A tryptophan near the end of the chain marked one edge of the binding site on the target, a VOC domain-containing protein from Novosphingobium. It shared a helix with a methionine and several glutamates, while nearby strands presented arginines.

The target sequence was: MDILSGIFHHGTIVDNLEDAMADITCATGVTWSPIRAFDPLRVWTPEGGRGEAWLRVAYSRPGPIRFELVETPKGTPYDVLRTGDNSHIGVWVDNVGDALDLLCAQGWQVLIAGASPRHRYGSMAYIRRENGPVIELVGKEIAPMLEEWWG

The starting design, a helical minibinder of 76 residues, was: SVVDLFFDLFQAAWNLLEDEDEEEDEEAIEEKHEEVRELLRILKKLAKDDSRADRMYKLVEKIYNDFLEEAEEDDD

The two are predicted to dock like this:
Amino acid sequence: MDILSGIFHHGTIVDNLEDAMADITCATGVTWSPIRAFDPLRVWTPEGGRGEAWLRVAYSRPGPIRFELVETPKGTPYDVLRTGDNSHIGVWVDNVGDALDLLCAQGWQVLIAGASPRHRYGSMAYIRRENGPVIELVGKEIAPMLEEWWG
Amino acid sequence: SVVDLFFDLFQAAWNLLEDEDEEEDEEAIEEKHEEVRELLRILKKLAKDDSRADRMYKLVEKIYNDFLEEAEEDDD
């Protein structure tokens, strides 16, 4: 699998979404999607099973490679992503479950997914090797809907 | 908006799949099926005049139909 060919975003968990958006705009000139709230977002983790998170999210414009900023309270399953510099790289894949069959055989571990393994993790999964970066796999089937949100 | 409707429907479909594995209350499960069907009906009406809605409808319809087919196969 060529994971790098599908890179489409760098994501960061931030304390204040609007402040981070303004700072990055000041430094780079990018504009932003509308902020979308997921209240709640249903997720799955290996340690806790089904869970919920609350996110406020924006993606920079234009693409094809974007910043993603995520504001989320502590105390949810998303806390597993608060490692290193709170960042991840997002990658399009044709099918999350199929990609994970290959990547888990290579030692990648699932941190969070959109659904349980029985349902092939849904349309996204955050993964990591022991001391490597956090990667978010996103199924291409939802790309048209995300791009409609992003503008 | 169509985007808001999509995210509601997409999440409802995945919640149904996850909850059906654990929920024993047949009435509660049927209510979730009806929620998905109602949202699909709404999106289908929009799809007649909106290609974005049409793409969204087809995605979620496929997820839901695949689930129904899997459930029928497992009942053997």
């Amino acid at each position: 699998m060529d994971i790098l060919s599908g890179i489409f975003h760098h994501g960061t968990i931030v304390d204040n979404l609007e402040d981070a958006m303004a700072d990055i705009t000041c430094a780079t000139g990018v504009t932003w999607s509308p902020i979308r709230a997921f209240d709640p977002l249903r997720v799955w983790t290996p340690e806790g099973g089904r869970g919920e998170a609350w996110l406020r999210v924006a993606y920079s414009r234009p693409g094809p490679i974007r910043f993603e900023l995520v504001e989320t309270p502590k105390g949810t399953p998303y806390d597993v992503l608060r490692t290193g510099d709170n960042s991840h790289i997002g990658v399009w894949v044709d099918n999350v479950g199929d990609a994970l069959d290959l990547l888990c055989a290579q030692g990648w571990q699932v941190l969070i997914a959109g659904a349980s393994p029985r349902h092939r993790y849904g349309s996204m999964a955050y993964i990591r090797r022991e001391n490597g970066p956090v990667i978010e796999l996103v199924g291409k089937e939802i790309a048209p809907m995300l791009e409609e949100w992003w503008g | 908006s169509v985007v808001d409707l999509f995210f509601d429907l997409f999440q409802a479909a995945w919640n149904l799949l996850e909850d059906e594995d654990e929920e024993e209350d047949e009435e509660a499960i049927e209510e979730k099926h009806e929620e998905v069907r109602e949202l699909l009906r709404i999106l289908k009406k929009l799809a007649k005049d909106d290609s974005r809605a049409d793409r969204m409808y087809k995605l979620v319809e496929k997820i839901y139909n695949d689930f129904l087919e899997e459930a029928e196969e497992d009942d053997d």

All structures and effects on binding were computed, not measured. The binder's first helix supplied most of the starting interface, and its third helix lay against the target between Glu141 and Glu148.

## Round 1

Together, p.Gln11Leu and p.Leu59Tyr yielded a binder predicted to be tighter than the starting design. In the first helix, Gln11 had hydrogen-bonded to the target backbone at Pro40 and Arg42, whereas leucine only grazed target Phe38 and Leu41. In the third helix, Leu59 had rested on target Glu141 and Ile142, and the larger tyrosine met Met145 instead. Neither mutation could be credited separately, and both were carried forward.

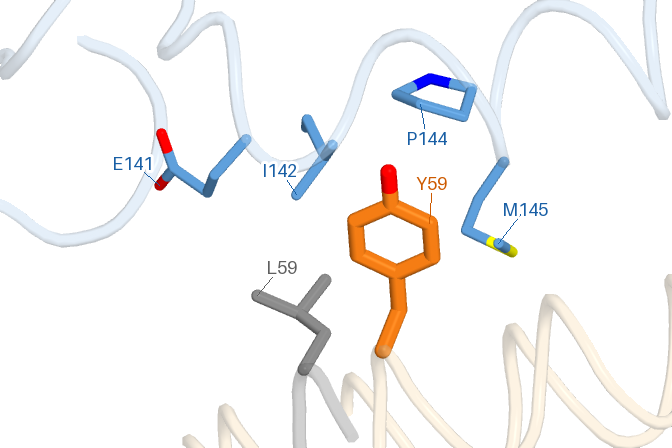
The p.Leu59Tyr mutation (old side chain gray, new orange) with target Glu141, Ile142, Pro144 and Met145 (blue). In every panel, a dashed line is a polar contact in that particular model; the text counts only contacts that most of the models share.

## Round 2

With p.Phe7Tyr and p.Arg55Asn, predicted affinity fell far below that of the best design so far. Binder Phe7 had nestled among target Arg36, Phe38, Leu146 and Trp149, while Arg55, in the third helix, formed a salt bridge with target Glu148. The variant could not be placed reliably; a hydroxyl in largely nonpolar surroundings or the lost charge may have been responsible.

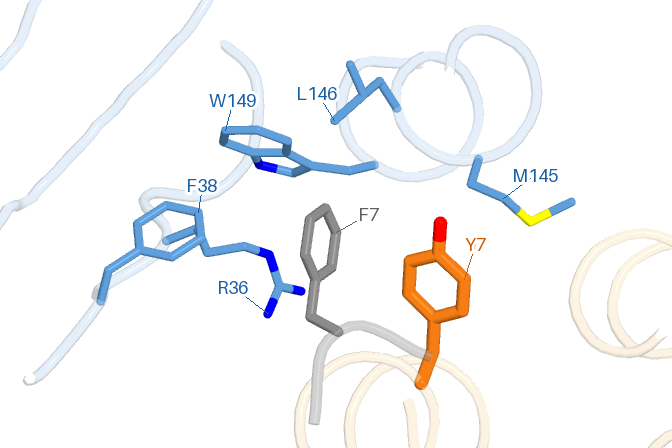
The p.Phe7Tyr mutation, overlaid on the earlier pose, near target Arg36, Phe38 and Trp149.

## Round 3

Checked in silico, p.Val3Leu, p.Phe7Val and p.Arg55Leu together looked like a large downgrade. Binder Val3 had sat against target Glu148 and Trp149, so all three mutations disturbed the same end of the site. No dependable complex emerged, and their effects could not be separated.

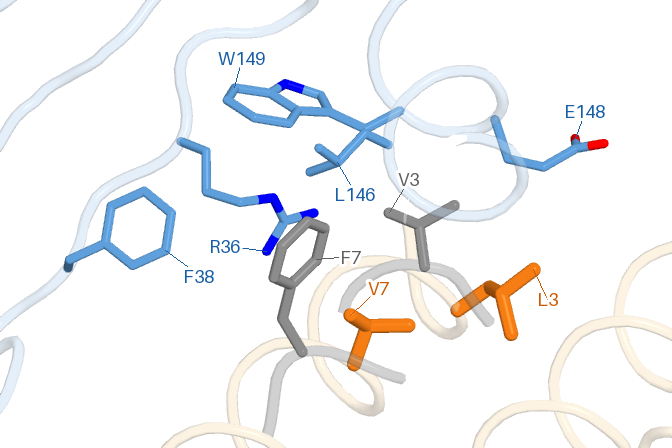
The p.Phe7Val and p.Val3Leu mutations, overlaid on the earlier pose, near target Phe38, Glu148 and Trp149.

## Round 4

The p.Glu27Asp variant was predicted to bind about as strongly as the best design so far. This second-helix position kept its charge and made no lasting target contact in either form. The mutation was not retained.

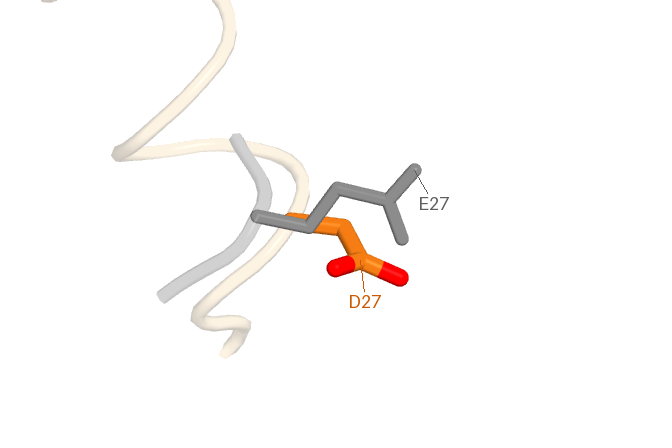
The p.Glu27Asp mutation, with no target residue close enough to draw.

## Round 5

By the model's reckoning, p.Arg52Asn made a far weaker binder. Arg52, in the binder's third helix, had leaned on target Glu148. The variant had no clear binding position, perhaps because removing a positive charge left this part of the binder less suited to the acidic target helix.

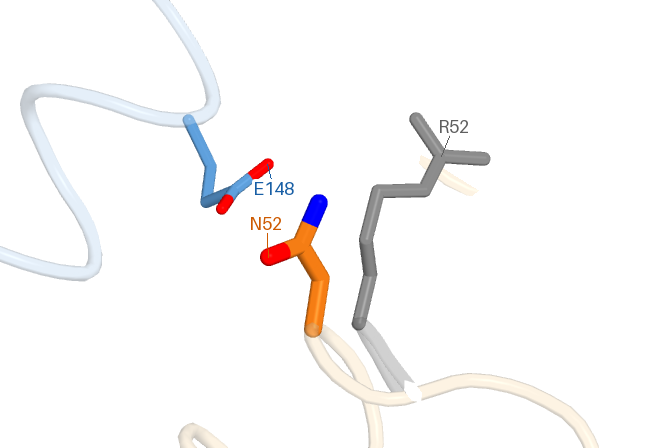
The p.Arg52Asn mutation, overlaid on the earlier pose, beside target Glu148.

## Round 6

With p.Phe7Ile, p.Leu17Glu and p.Glu22Thr, computed binding dropped sharply. Along the first helix, these mutations removed the ring beside target Phe38, put a charge where leucine had met target His119, and withdrew the acid paired with target Arg50. Without a trustworthy complex, none could be singled out.

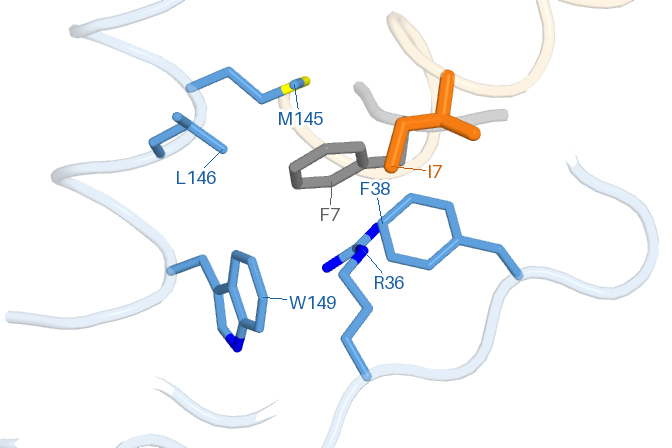
The p.Phe7Ile mutation among target Arg36, Phe38, Leu146 and Trp149.

## Round 7

Applied alone, p.Val3Leu yielded a much looser predicted binder. No convincing arrangement was found, but leucine reaches farther than valine and may have fitted poorly against target Glu148 and Trp149.

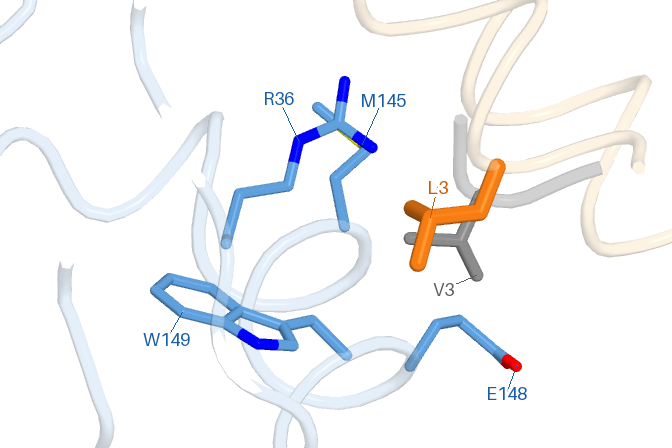
The p.Val3Leu mutation near target Arg36, Met145, Glu148 and Trp149.

## Round 8

For p.Arg55Leu alone, modelled affinity was greatly diminished. The variant's placement was uncertain, and leucine could not have preserved the salt bridge to target Glu148, which suggested that charge pairing mattered here.

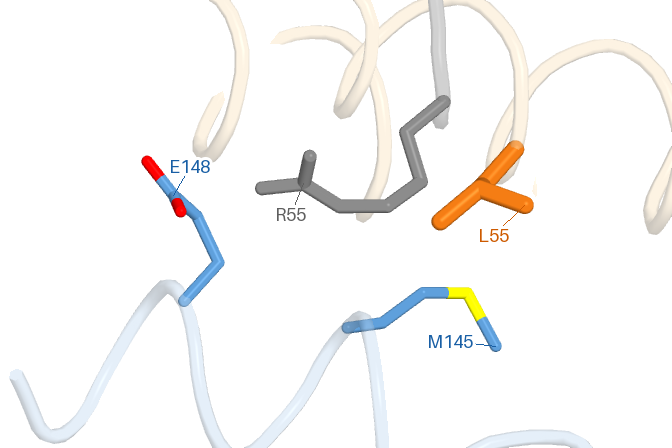
The p.Arg55Leu mutation beside target Met145 and Glu148.

## Round 9

In silico, p.Glu18Met looked like a severe downgrade. Binder Glu18 had lain against a target loop at Ala115 and Ser116, hydrogen-bonding to Ser116 and His119. Methionine offered similar length without the carboxylate, and the lack of a reliable complex probably reflected the loss of that polar network.

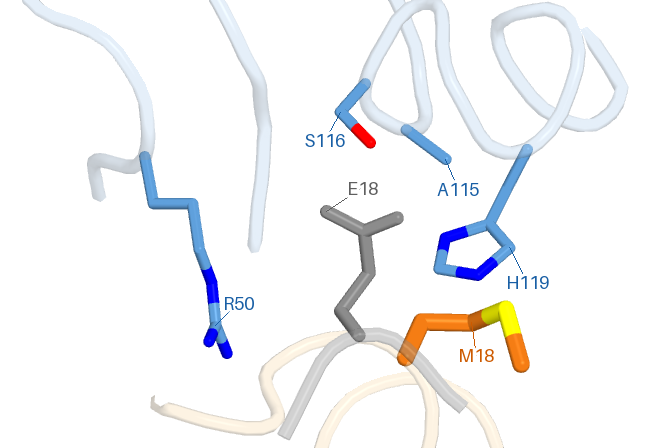
The p.Glu18Met mutation, overlaid on the earlier pose, near target Arg50, Ala115, Ser116 and His119.

## Round 10

The variant combining p.Val3Leu and p.Arg52Asn was computed to bind far less strongly than the best design so far. Both original side chains had touched target Glu148. As with each mutation alone, no credible binding position emerged.

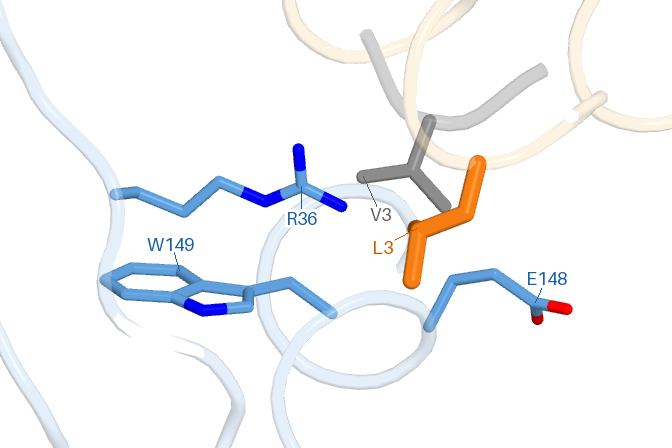
The p.Val3Leu mutation beside target Arg36, Glu148 and Trp149.

## Round 11

By the model's estimate, p.Asp50Asn with p.Arg52Asn gave a stronger binder. Asp50, in a binder loop, had made no persistent contact, whereas Asn50 brushed target Glu148. Binder Asn52 hydrogen-bonded to that glutamate and rested on target Pro144. Binder Val2 and Phe6 also gained packing on this target helix, although some was lost at binder Phe7, Glu18 and Met56.

Since p.Arg52Asn alone had fared badly, its effect depended on its neighbour. Neutralising Asp50 plausibly relieved a repulsion from the target's glutamates that the arginine had offset. Both mutations were kept.

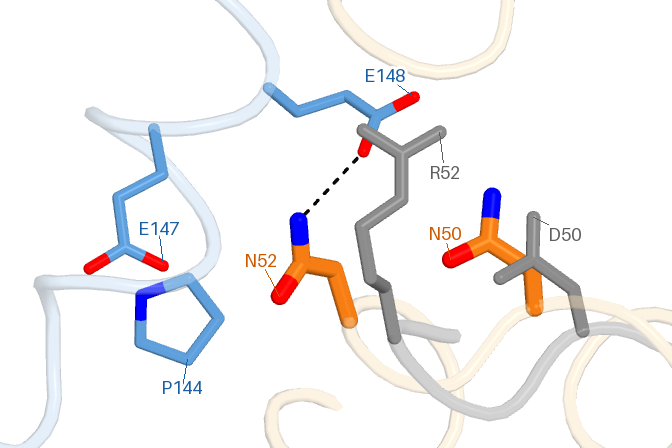
The p.Arg52Asn and p.Asp50Asn mutations near target Pro144, Glu147 and Glu148, with the old binder overlaid on the new pose.

## Round 12

With p.Phe7Leu and p.Leu17Tyr, predicted binding went down steeply. Binder Leu7 still met target Phe38 and Met145 but no longer reached Arg36 or Trp149. Binder Tyr17 engaged target His119 more closely than leucine had, adding a backbone hydrogen bond. Elsewhere, binder Phe6 and Phe10 lost packing while Val3, Leu11 and Trp14 gained some, suggesting an unfavorable shift of the first helix.

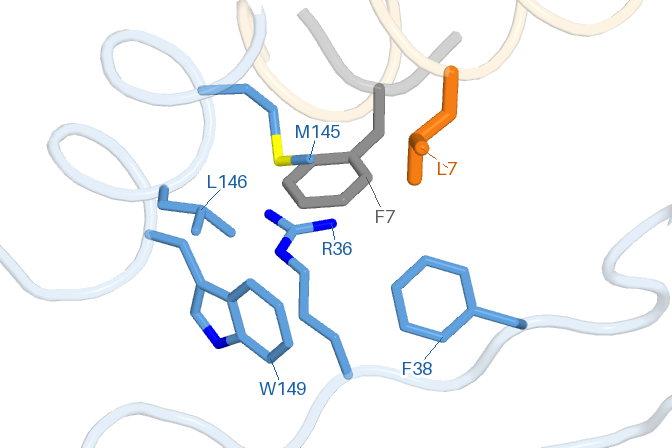
The p.Phe7Leu mutation among target Arg36, Phe38, Met145 and Trp149.

## Round 13

Applied to the design now carrying Asn50 and Asn52, p.Val3Leu again yielded a far looser predicted binder. The complex was unresolved, reinforcing the inference that the space beside target Glu148 and Trp149 suited a compact side chain.

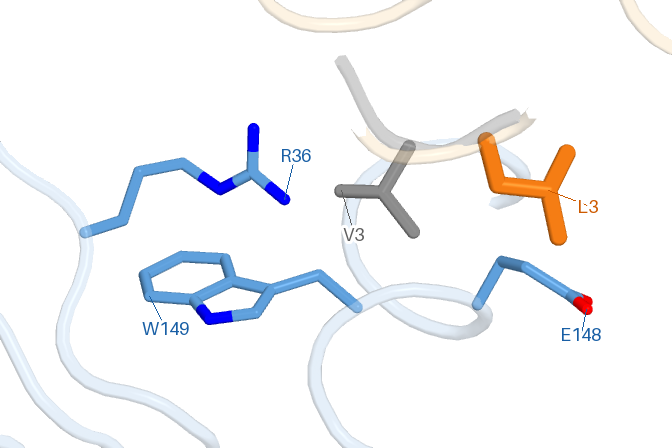
The p.Val3Leu mutation with target Arg36, Glu148 and Trp149.

## Round 14

For p.Tyr59Lys, computed affinity was much reduced. Binder Tyr59 by now lay against target Glu141 and hydrogen-bonded to Ser123. Lysine kept the packing but lost the hydrogen bond, and formed no salt bridge in return. Binder Glu18 also lost its pairing with target Arg50, and binder Met56 its contact with target Pro144, so the tyrosine may have helped seat the wider interface.

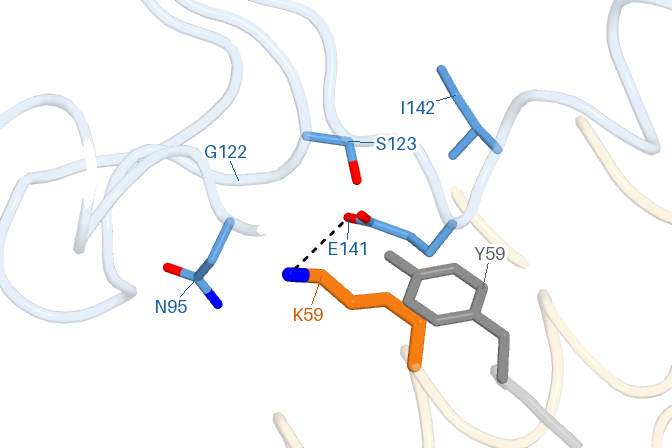
The p.Tyr59Lys mutation near target Ser123, Glu141 and Ile142.

## Round 15

Checked computationally, p.Leu17Ile looked like an upgrade. Leucine had only skimmed target His119, whereas isoleucine settled against it, and binder Trp14 gained contact with the same histidine. Branching closer to the backbone apparently suited this target loop, and the mutation was carried forward.

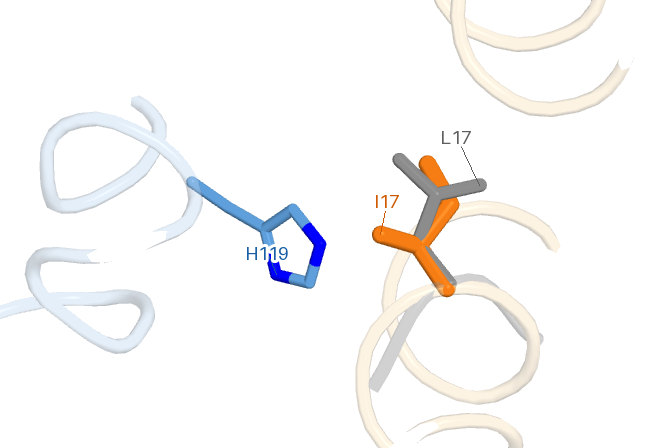
The p.Leu17Ile mutation beside target His119.

## Round 16

The variant bearing p.Phe6Ile, p.Phe7Val and p.Glu22Tyr was predicted to bind more strongly than the best design so far. Ile6 kept target Met145 and Glu148 but gave up Pro144, while Val7 kept target Arg36 and Met145 but gave up Phe38 and Trp149. Tyr22 replaced a salt bridge to target Arg50 with packing, as aromatic rings often lie well against arginine. Binder Met56 also gained contact with target Ile142.

All three mutations were retained, although their contributions were not isolated. Every earlier replacement of Phe7 had also come with other mutations, and a ring there now appeared dispensable, at least in this setting.

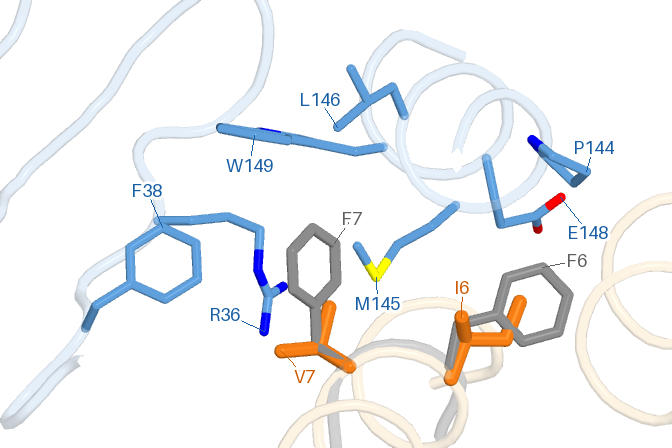
The p.Phe7Val and p.Phe6Ile mutations near target Arg36, Phe38, Met145 and Glu148.

## Round 17

The model judged p.Asn50Gln with p.Tyr59Lys a far weaker binder. Binder Asn50 had hydrogen-bonded to target Glu148, and Tyr59 to target Ser123. No firm placement was obtained. The lysine had already been damaging alone, so the effect of the longer amide remained unknown.

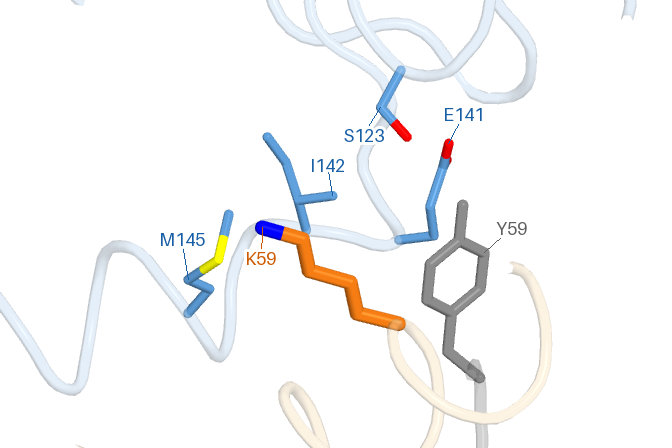
The p.Tyr59Lys mutation, overlaid on the earlier pose, near target Ser123 and Glu141.

## Round 18

With p.Val3Tyr and p.Arg55Ile, expected binding fell heavily. Binder Val3 had fitted among target Arg36, Glu148 and Trp149, while binder Arg55 now rested on target Pro144 and paired with Glu147. Crowding by the ring, loss of the charge, or both could explain why no reliable complex was found.

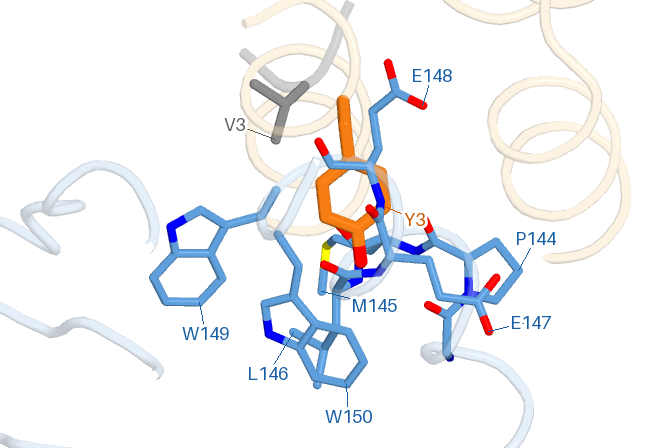
The p.Val3Tyr mutation, overlaid on the earlier pose, near target Met145, Glu148 and Trp149.

## What the predictions favored

The best design overall came from round 16, with a confidently modelled interface and far better predicted binding than the start. It carried p.Phe6Ile, p.Phe7Val, p.Gln11Leu, p.Leu17Ile, p.Glu22Tyr, p.Asp50Asn, p.Arg52Asn and p.Leu59Tyr.

Its sequence was: SVVDLIVDLFLAAWNLIEDEDYEEDEEAIEEKHEEVRELLRILKKLAKDNSNADRMYKYVEKIYNDFLEEAEEDDD

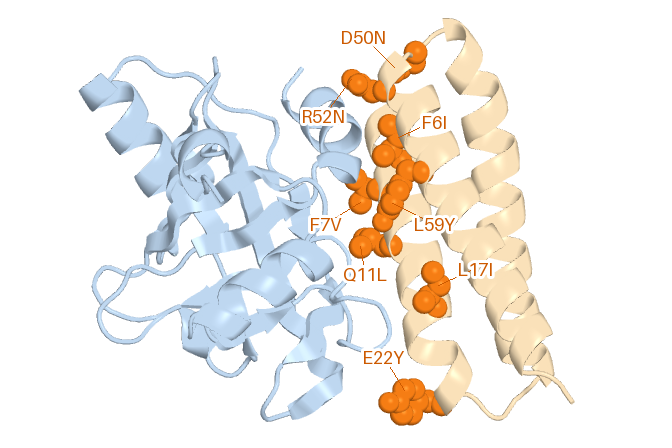
The final complex, with the target pale blue, the binder pale orange and side chains that differ from the start as orange spheres.

The predictions favored a nonpolar face on the binder's first helix: a compact Val3 beside target Trp149, Ile6, Val7 and Phe10 around target Met145, and Trp14 and Ile17 against target His119. Binder Glu18 supplied hydrogen bonds to target Ser116 and His119. Binder Asp4, Asp19 and Asp21, which were never varied, paired with target arginines, and Tyr22 lay against target Arg50.

Facing the acidic target helix, the predictions favored asparagines at binder positions 50 and 52 together, a positive charge at 55, and a tyrosine at 59 able to reach target Ser123. They disfavored larger side chains at binder position 3, methionine at 18, lysine at 59, a nonpolar residue at 55, and replacing Arg52 with asparagine while Asp50 remained.